Reading substitutions in a minibinder for a tRNA methyltransferase

An arginine on a surface loop marks one edge of this site, with a methionine beside it and a stretch of helical surface nearby. The target is tRNA (adenine22-N1)-methyltransferase from Eubacteriales, possibly just one domain of it, and the binder is a 71-residue miniprotein. All structures and binding effects here are model predictions, and experiments might disagree.

Target sequence: MRLKGRLLSVAEMVPRSKCVVDVGTDHGRLPVWLVKSGIAERAIVTDISAASLKKAEALIKAHGLESKIEPRVGDGLSVVYPGEADTVIVAGMGGLLIRDILKNAPHVTASVKTFVLQPMRAQGLLRKWLADNGYTIVDESLVREKDKFYEVIVARHGRQHIPKDVYYDIGYMLIKKQDPLLKEFIEHKMAKIAAIIEQLESQGTPDSKKELDEFKRKLEEYREVYQWVTRYDRSSR

Starting binder: SAEERNKAIVEYAKSLPTADQVRDVLIAVLEQDPDVDEPTLTAEAIADKSKSTLIVLLQVHLEERLREEQQ

Co-folded model of the target and the binder:
């Protein structure tokens, strides 16, 4: 079995683990791959829907992994006991849902060493919540599929100072590691704001003047990060 | 055509008298597009925007969706 794109990027960020939990598993592909590859010794796969888990059960059986991968019907981490898992994976969900899954299971999360998170939206809000709630973001990765970017966030317990609010939007560890897609990712963010600014200026309406100024300030924040990233790239040539 | 549909949505939104009504249209459009990951289009980001800005946000979003569908 092969992983590609978003799922492969998530899998590559998972450290060697005794037991991983894959919350809201995507047909069991990720935990089967992790166990077959020897990255995880065991896995727990959860989904709120028993019908959705039947596909994962079939895949687990097809690979002969019933003794290593355990399906559980349940909401978030509610069916995981403290101490069972050293790594938790929550991928393919909105950032606020990921936050709530972690927030609602404090005794389980306290026993977990590593969190591999892939928010589909609200990534900045999730980063801020992690930083404000006793997590350190230790690594991040970008994946591009056509014109869409996916962001993978790796967190552990700890403290972290994020020096600028814009780094929650872009990804502080993407900047520090100079992720190979970071330049294109920032260009994408700048282009979206620039399009809004262009349309607001063309309309010239007074009731949007404050908001136009806010978008211009946001664009400048991204431009400063972009200039820093591109200056560093030029110096490494 | 998708371009004609998008134009009709924007014209409808422009005809509405309040920002709250335009915001409801934008939310309805975004709910049919669950993969939207824009910080400018979160519930918090659009909660206090003027009618004119909400129409621009709607227009830019629909134009970007059209480009993505054509790729």
């Amino acid at each position: 079995m092969r992983l590609k794109g978003r799922l492969l990027s998530v899998a590559e960020m998972v450290p060697r683990s005794k037991c991983v939990v894959d919350v809201g598993t995507d047909h069991g592909r990720l935990p089967v791959w992790l166990v077959k590859s020897g990255i995880a010794e065991r896995a727990i796969v959860t989904d709120i829907s028993a019908a959705s888990l039947k596909k994962a059960e079939a895949l687990i059986k097809a690979h002969g992994l019933e003794s290593k991968i355990e399906p559980r019907v349940g909401d978030g981490l509610s069916v995981v006991y403290p101490g069972e898992a050293d790594t938790v994976i929550v991928a393919g969900m909105g950032g606020l849902l990921i936050r709530d899954i972690l927030k609602n299971a404090p005794h389980v999360t306290a026993s977990v060493k590593t969190f591999v998170l892939q928010p589909m939206r609200a990534q900045g809000l999730l980063r801020k919540w992690l930083a404000d709630n006793g997590y350190t973001i230790v690594d991040e990765s970008l994946v591009r599929e056509k014109d869409k970017f996916y962001e993978v966030i790796v967190a552990r317990h700890g403290r972290q100072h994020i020096p600028k609010d814009v780094y929650y939007d872009i990804g502080y560890m993407l900047i520090k590691k100079q992720d190979p897609l970071l330049k294109e990712f920032i260009e994408h963010k700048m282009a979206k704001i620039a399009a809004i600014i262009e349309q607001l200026e063309s309309q010239g309406t007074p009731d949007s003047k404050k908001e136009l100024d806010e978008f211009k300030r946001k664009l400048e924040e991204y431009r400063e990060v972009y200039q820093w990233v591109t200056r560093y790239d030029r110096s490494s040539r | 055509s998708a371009e004609e549909r998008n134009k009709a949505i924007v014209e409808y939104a422009k005809s509405l008298p309040t920002a709250d009504q335009v915001r409801d249209v934008l939310i309805a459009v975004l709910e049919q597009d669950p993969d939207v990951d824009e910080p400018t289009l979160t519930a918090e980001a659009i909660a206090d925007k003027s009618k004119s800005t909400l129409i621009v946000l709607l227009q830019v979003h629909l134009e970007e969706r059209l480009r993505e569908e054509q790729q």

In the starting model, a long binder loop runs past target R121, K148 and K192, while the binder's fourth helix lies along target I196 and its neighbors. Every substitution is in the binder, and each mutant is compared with the current lead, at first the starting design.

How does D37E change affinity for the target? Prediction: it probably lowers it. Binder D37, in the loop, only grazes target M120, R121, Q123, F149 and K192. Glutamate keeps the charge and adds a methylene, and the mutant cannot be placed reliably on the target. Longer reach may suit an acid poorly here, though no specific clash can be named.

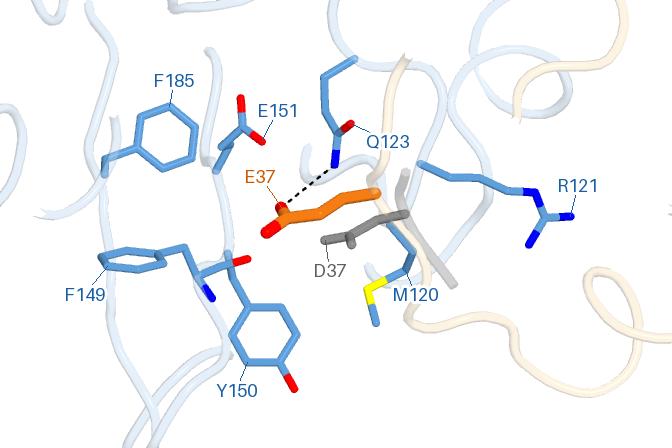
D37E near target M120, R121, Q123 and F149, with the old side chain in gray, the new one in orange and target residues in blue. Each close-up shows one of several predicted models, with close polar atoms joined by dashes; the text follows the consensus of the predictions, so the two can differ.

What is the verdict on L57H with V60A? Prediction: strongly detrimental. In the fourth helix, binder L57 rests on target I196, and V60 on A195 and I196. The mutant has no dependable docked structure. A polar histidine and a short alanine plausibly cover this nonpolar patch poorly, but their separate effects are unknown.

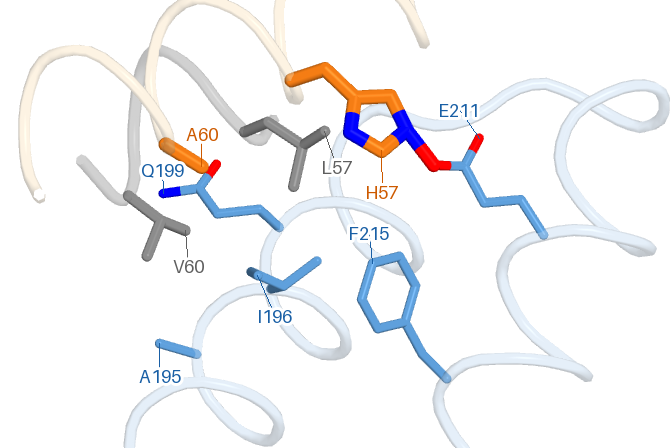
L57H and V60A with target A195, I196, Q199 and F215.

Is the mutant with S52N and V56M a stronger binder? Prediction: no, it is much weaker. On the same helix, binder S52 hydrogen-bonds to target T205 and D207, while V56 nestles against I196, Q199 and L200. Both replacements are longer, and the mutant's placement is uncertain. Either could crowd a surface that fits short side chains.

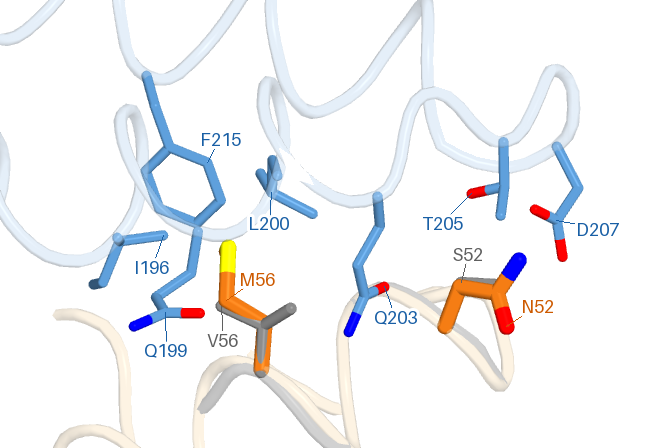
S52N and V56M, laid onto the earlier design's pose, with target I196, Q199, L200, T205 and D207.

Would one anticipate weaker binding from D48F with S50G than from the current lead? Prediction: yes, weaker binding is anticipated. Both sit in the loop before the fourth helix. Binder D48 hardly reaches target E211, but S50 lies against D207 and hydrogen-bonds to its backbone and to E211. No trustworthy pose emerges for the mutant. Losing the serine hydroxyl and loosening the backbone is a reasonable explanation, although the phenylalanine may contribute.

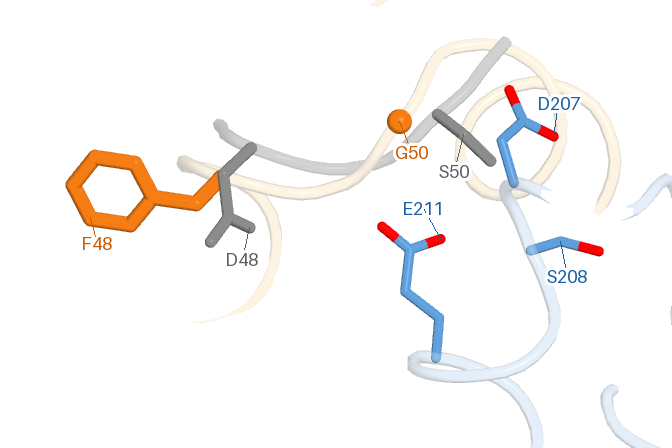
D48F and S50G with target D207, S208 and E211.

Is V60W an improvement over the current lead for binding? Prediction: no, it is a step backward. Binder V60 fits against target A195 and I196, and with tryptophan the binding arrangement becomes doubtful. Since both side chains are hydrophobic, the likely difficulty is fitting a large, rigid ring between helices.

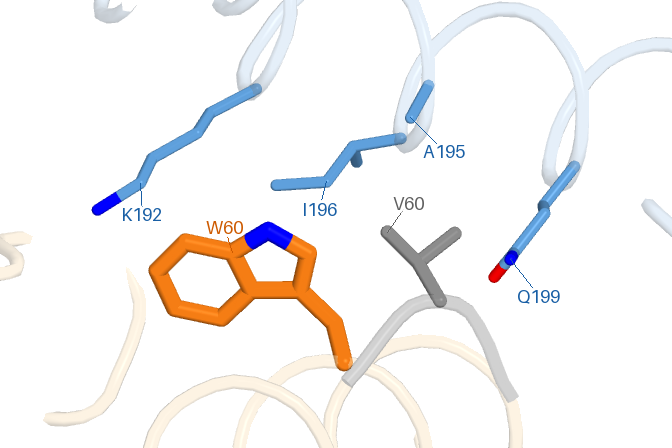
V60W with target K192, A195, I196 and Q199.

How does D37N change affinity? Prediction: it probably raises it. Where the binder's loop aspartate only skims the target, asparagine settles against target R121. It keeps the length of aspartate, unlike the unfavorable glutamate, while dropping the charge and adding a hydrogen-bond donor. That may ease close approach in this version of the loop. The mutant becomes the current lead.

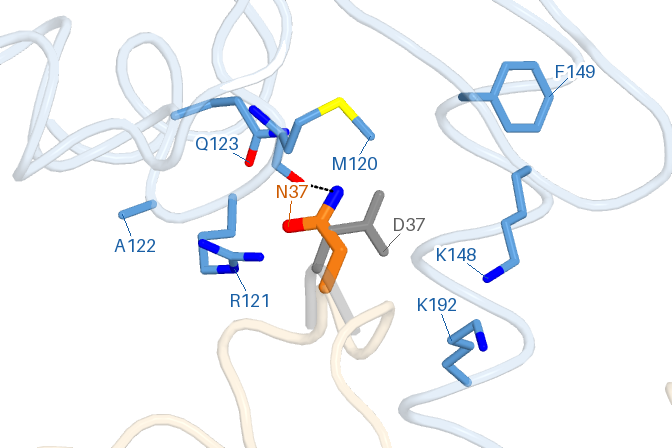
D37N with target M120, R121, Q123 and F149.

What is the verdict on V36L with E38Y? Prediction: detrimental. In the loop, binder V36 has only marginal contact with target R121, whereas E38 lies along K192 and forms a salt bridge with it. The mutant's position is not resolved with confidence. Tyrosine cannot supply that charge pairing, which may explain the loss, but leucine is not tested separately.

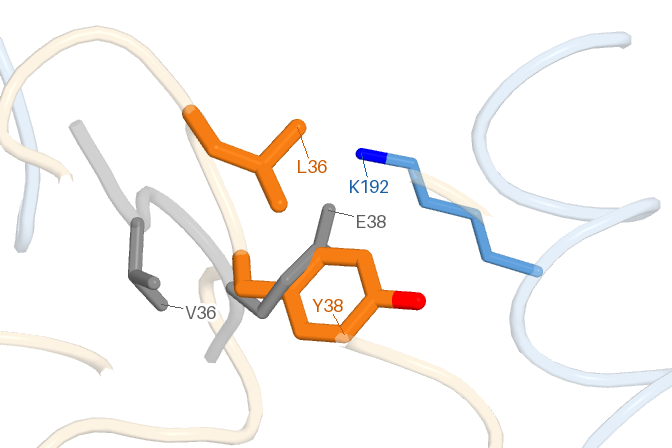
V36L and E38Y with target K192.

Is the V56Y mutant a stronger binder? Prediction: no, it is far weaker. Binder V56 occupies the helical surface formed by target I196, Q199 and L200, and tyrosine leaves no convincing pose. This single substitution suggests that space is tight, which also fits the earlier mutant containing methionine here.

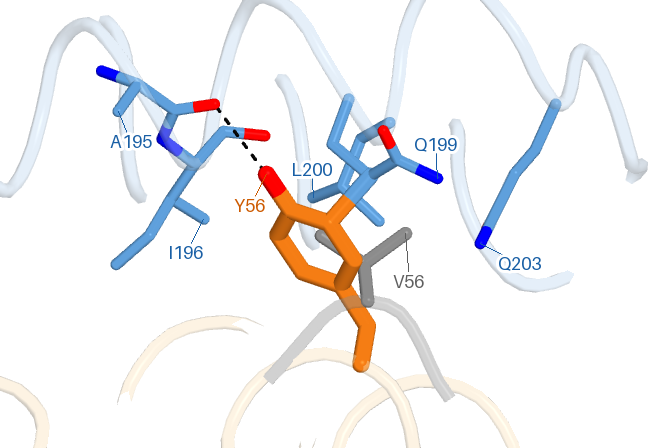
V56Y with target I196, Q199, L200 and Q203.

Would one anticipate weaker binding from K51N with S52H? Prediction: yes, much weaker. At the start of the fourth helix, binder K51 only brushes target D207, while S52 hydrogen-bonds to T205 and D207. The mutant cannot be docked with any certainty. Both mutants that enlarge S52 fare badly, hinting that a small hydroxyl suits this spot, but each carries another substitution. Here, removing a positive charge near D207 could also matter.

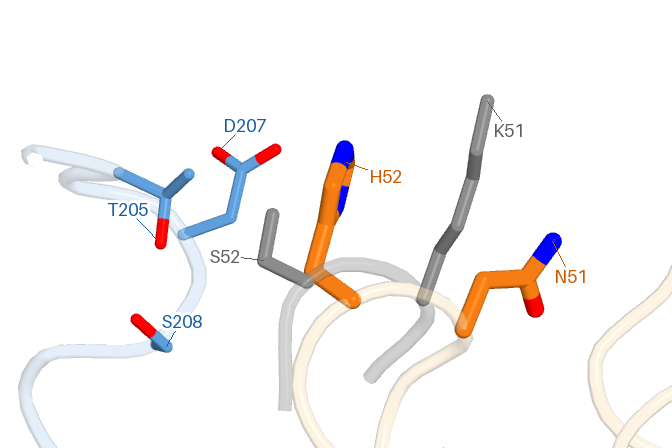
K51N and S52H with target T205, D207 and S208.

Is P34E with D35Y an improvement for binding? Prediction: yes, a large one. In the current lead's loop, the backbone of binder P34 hydrogen-bonds to target R121, and D35 is by now scarcely touching K148. The new E34 only grazes M120 and R121. Y35, however, packs against M120, K148, F149 and Y150 and hydrogen-bonds to the F149 backbone. Such a patch suits tyrosine, with a ring for nonpolar surfaces and a hydroxyl for a polar partner.

The surrounding loop engages too: the backbones of binder L30 and D33 hydrogen-bond to target R121, and V36 pairs backbone to backbone with M120. Removing proline may allow this arrangement, so the gain belongs to the pair. Both substitutions enter the current lead.

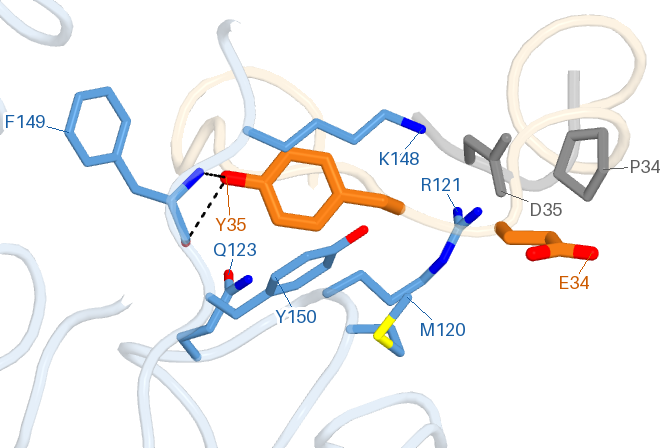
P34E and D35Y with target M120, R121, K148, F149 and Y150.

How does Y35P change affinity? Prediction: it probably lowers it sharply. Proline gives up the tyrosine's packing and hydrogen bond, keeping only a faint touch on target M120. Binder D33 loses its bond to R121, N37 loses a bond it has acquired to K189, and T53 leaves F215. A new contact between binder E68 and target D147 does not compensate. This supports a major role for Y35, though proline may also distort the loop.

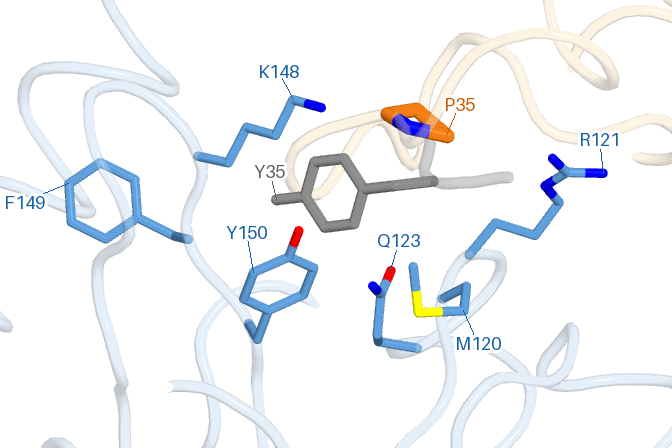
Y35P with target M120, K148, F149 and Y150.

What is the verdict on D48T? Prediction: neutral. Aspartate and threonine at this binder loop position both stay at the fringe of target E211, so there is little to gain or lose. That tolerance makes S50G the likelier culprit in the earlier pair, without clearing the bulkier phenylalanine. The current lead keeps D48.

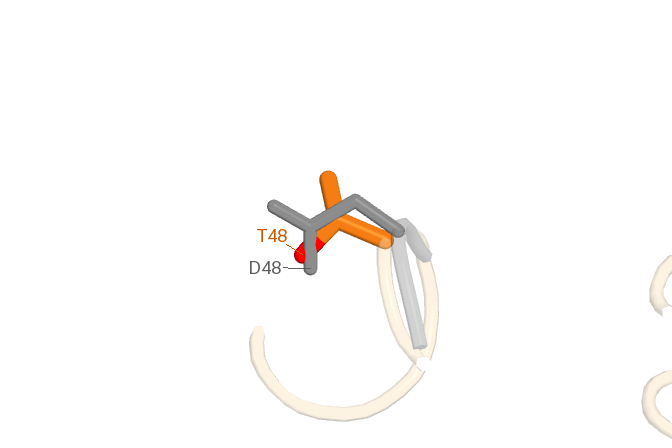
D48T, with no target residue close enough to be drawn.

Is the T40S mutant a stronger binder? Prediction: yes, stronger. Binder T40, in the loop, rests on target F215, and serine keeps that contact with one methyl group fewer. Elsewhere, binder T42 gains packing on target A122 while T53 loses it on F215. The smaller residue may let the loop settle differently, but these contacts do not clearly explain the gain. T40S joins the current lead.

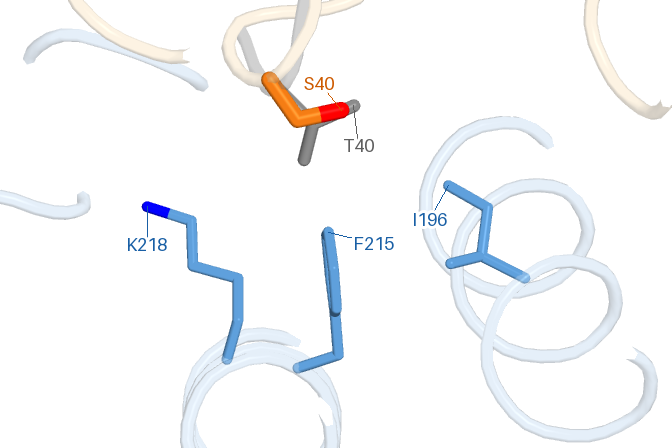
T40S with target I196, F215 and K218.

Would one anticipate weaker binding from D33W? Prediction: yes, far weaker. The backbone of this binder loop residue hydrogen-bonds to target R121 with either side chain. The changes lie farther away: binder E38 and V60 lose packing on K192, and Q71 on K146, while V60 gains Q199. The bulky ring, or the loss of an acid near arginine, may shift the binder, but the local contact does not explain so large a drop.

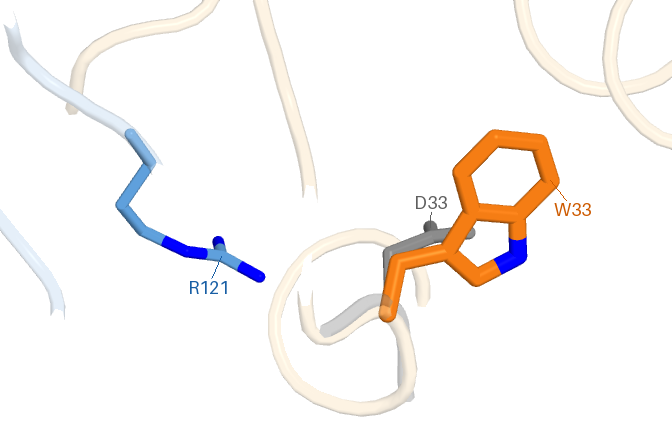
D33W with target R121.

Is N37D an improvement for binding? Prediction: no, it is on par. Binder N37 hydrogen-bonds to target K189, whereas aspartate bonds to H188, and binder Q71 loses its packing on K146. Reversing the earlier favorable substitution thus costs little, suggesting that the rearranged loop offers either residue a partner. The current lead keeps N37.

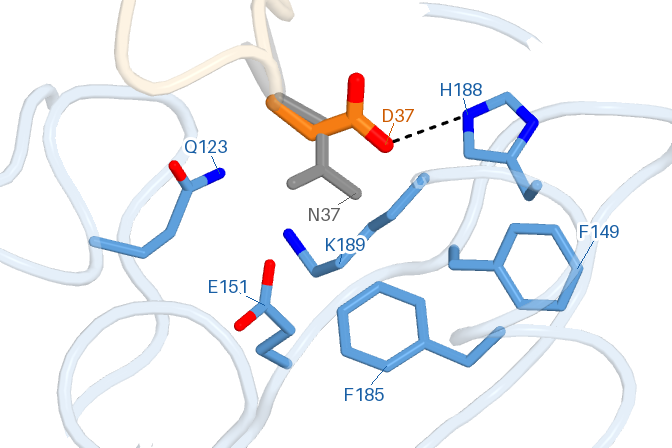
N37D with target Q123, F185, H188 and K189.

How does V36E change affinity? Prediction: it probably leaves it about unchanged. Glutamate preserves this binder loop residue's backbone pairing with target M120 and its packing on R121. It adds a salt bridge to K192 but loses a backbone bond to Q123. Binder V60 gains contact with Q199, while the N37 bond to K189 and Q71 packing on K146 disappear. The gains and losses appear to cancel, and V36 stays.

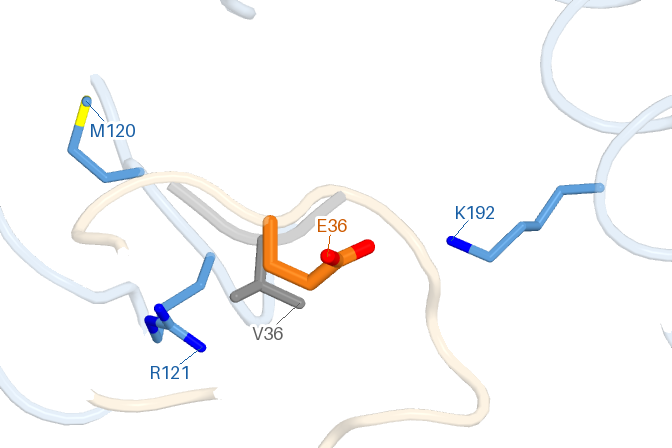
V36E with target M120, R121 and K192.

The best design overall carries P34E, D35Y, D37N and T40S. It is predicted to bind far better than the starting design, and its interface is modelled with confidence.

Final binder: SAEERNKAIVEYAKSLPTADQVRDVLIAVLEQDEYVNEPSLTAEAIADKSKSTLIVLLQVHLEERLREEQQ

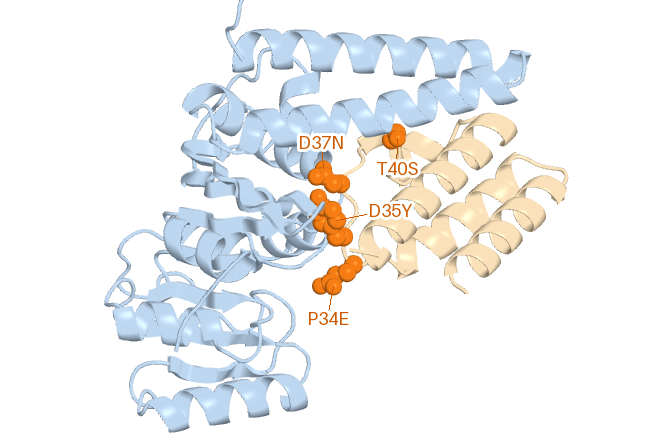
The final complex, with the target in pale blue, the binder in pale orange and side chains that differ from the start as orange spheres.

For this target, the predictions favor a binder loop that offers backbone hydrogen bonds to target M120 and R121 and sets a tyrosine at binder position 35 against M120, K148, F149 and Y150. Position 37 suits a short polar residue, with asparagine at least as good as aspartate, and position 40 prefers serine to threonine beside target F215. Binder E38 and E64 place acids beside target K192, with E64 forming the final salt bridge.

Along the helices, the favored design keeps modest aliphatic side chains at binder 56, 57 and 60 around target I196, and small hydroxyls at 50, 52 and 53 facing the polar stretch from T205 to E211. Support for 50, 52 and 57 comes from contacts and paired substitutions, and for 53 from contacts alone. Position 36 tolerates glutamate and 48 tolerates threonine. The predictions argue against large aromatics at 33, 56 and 60, proline at 35 and, at least in the starting loop, glutamate at 37.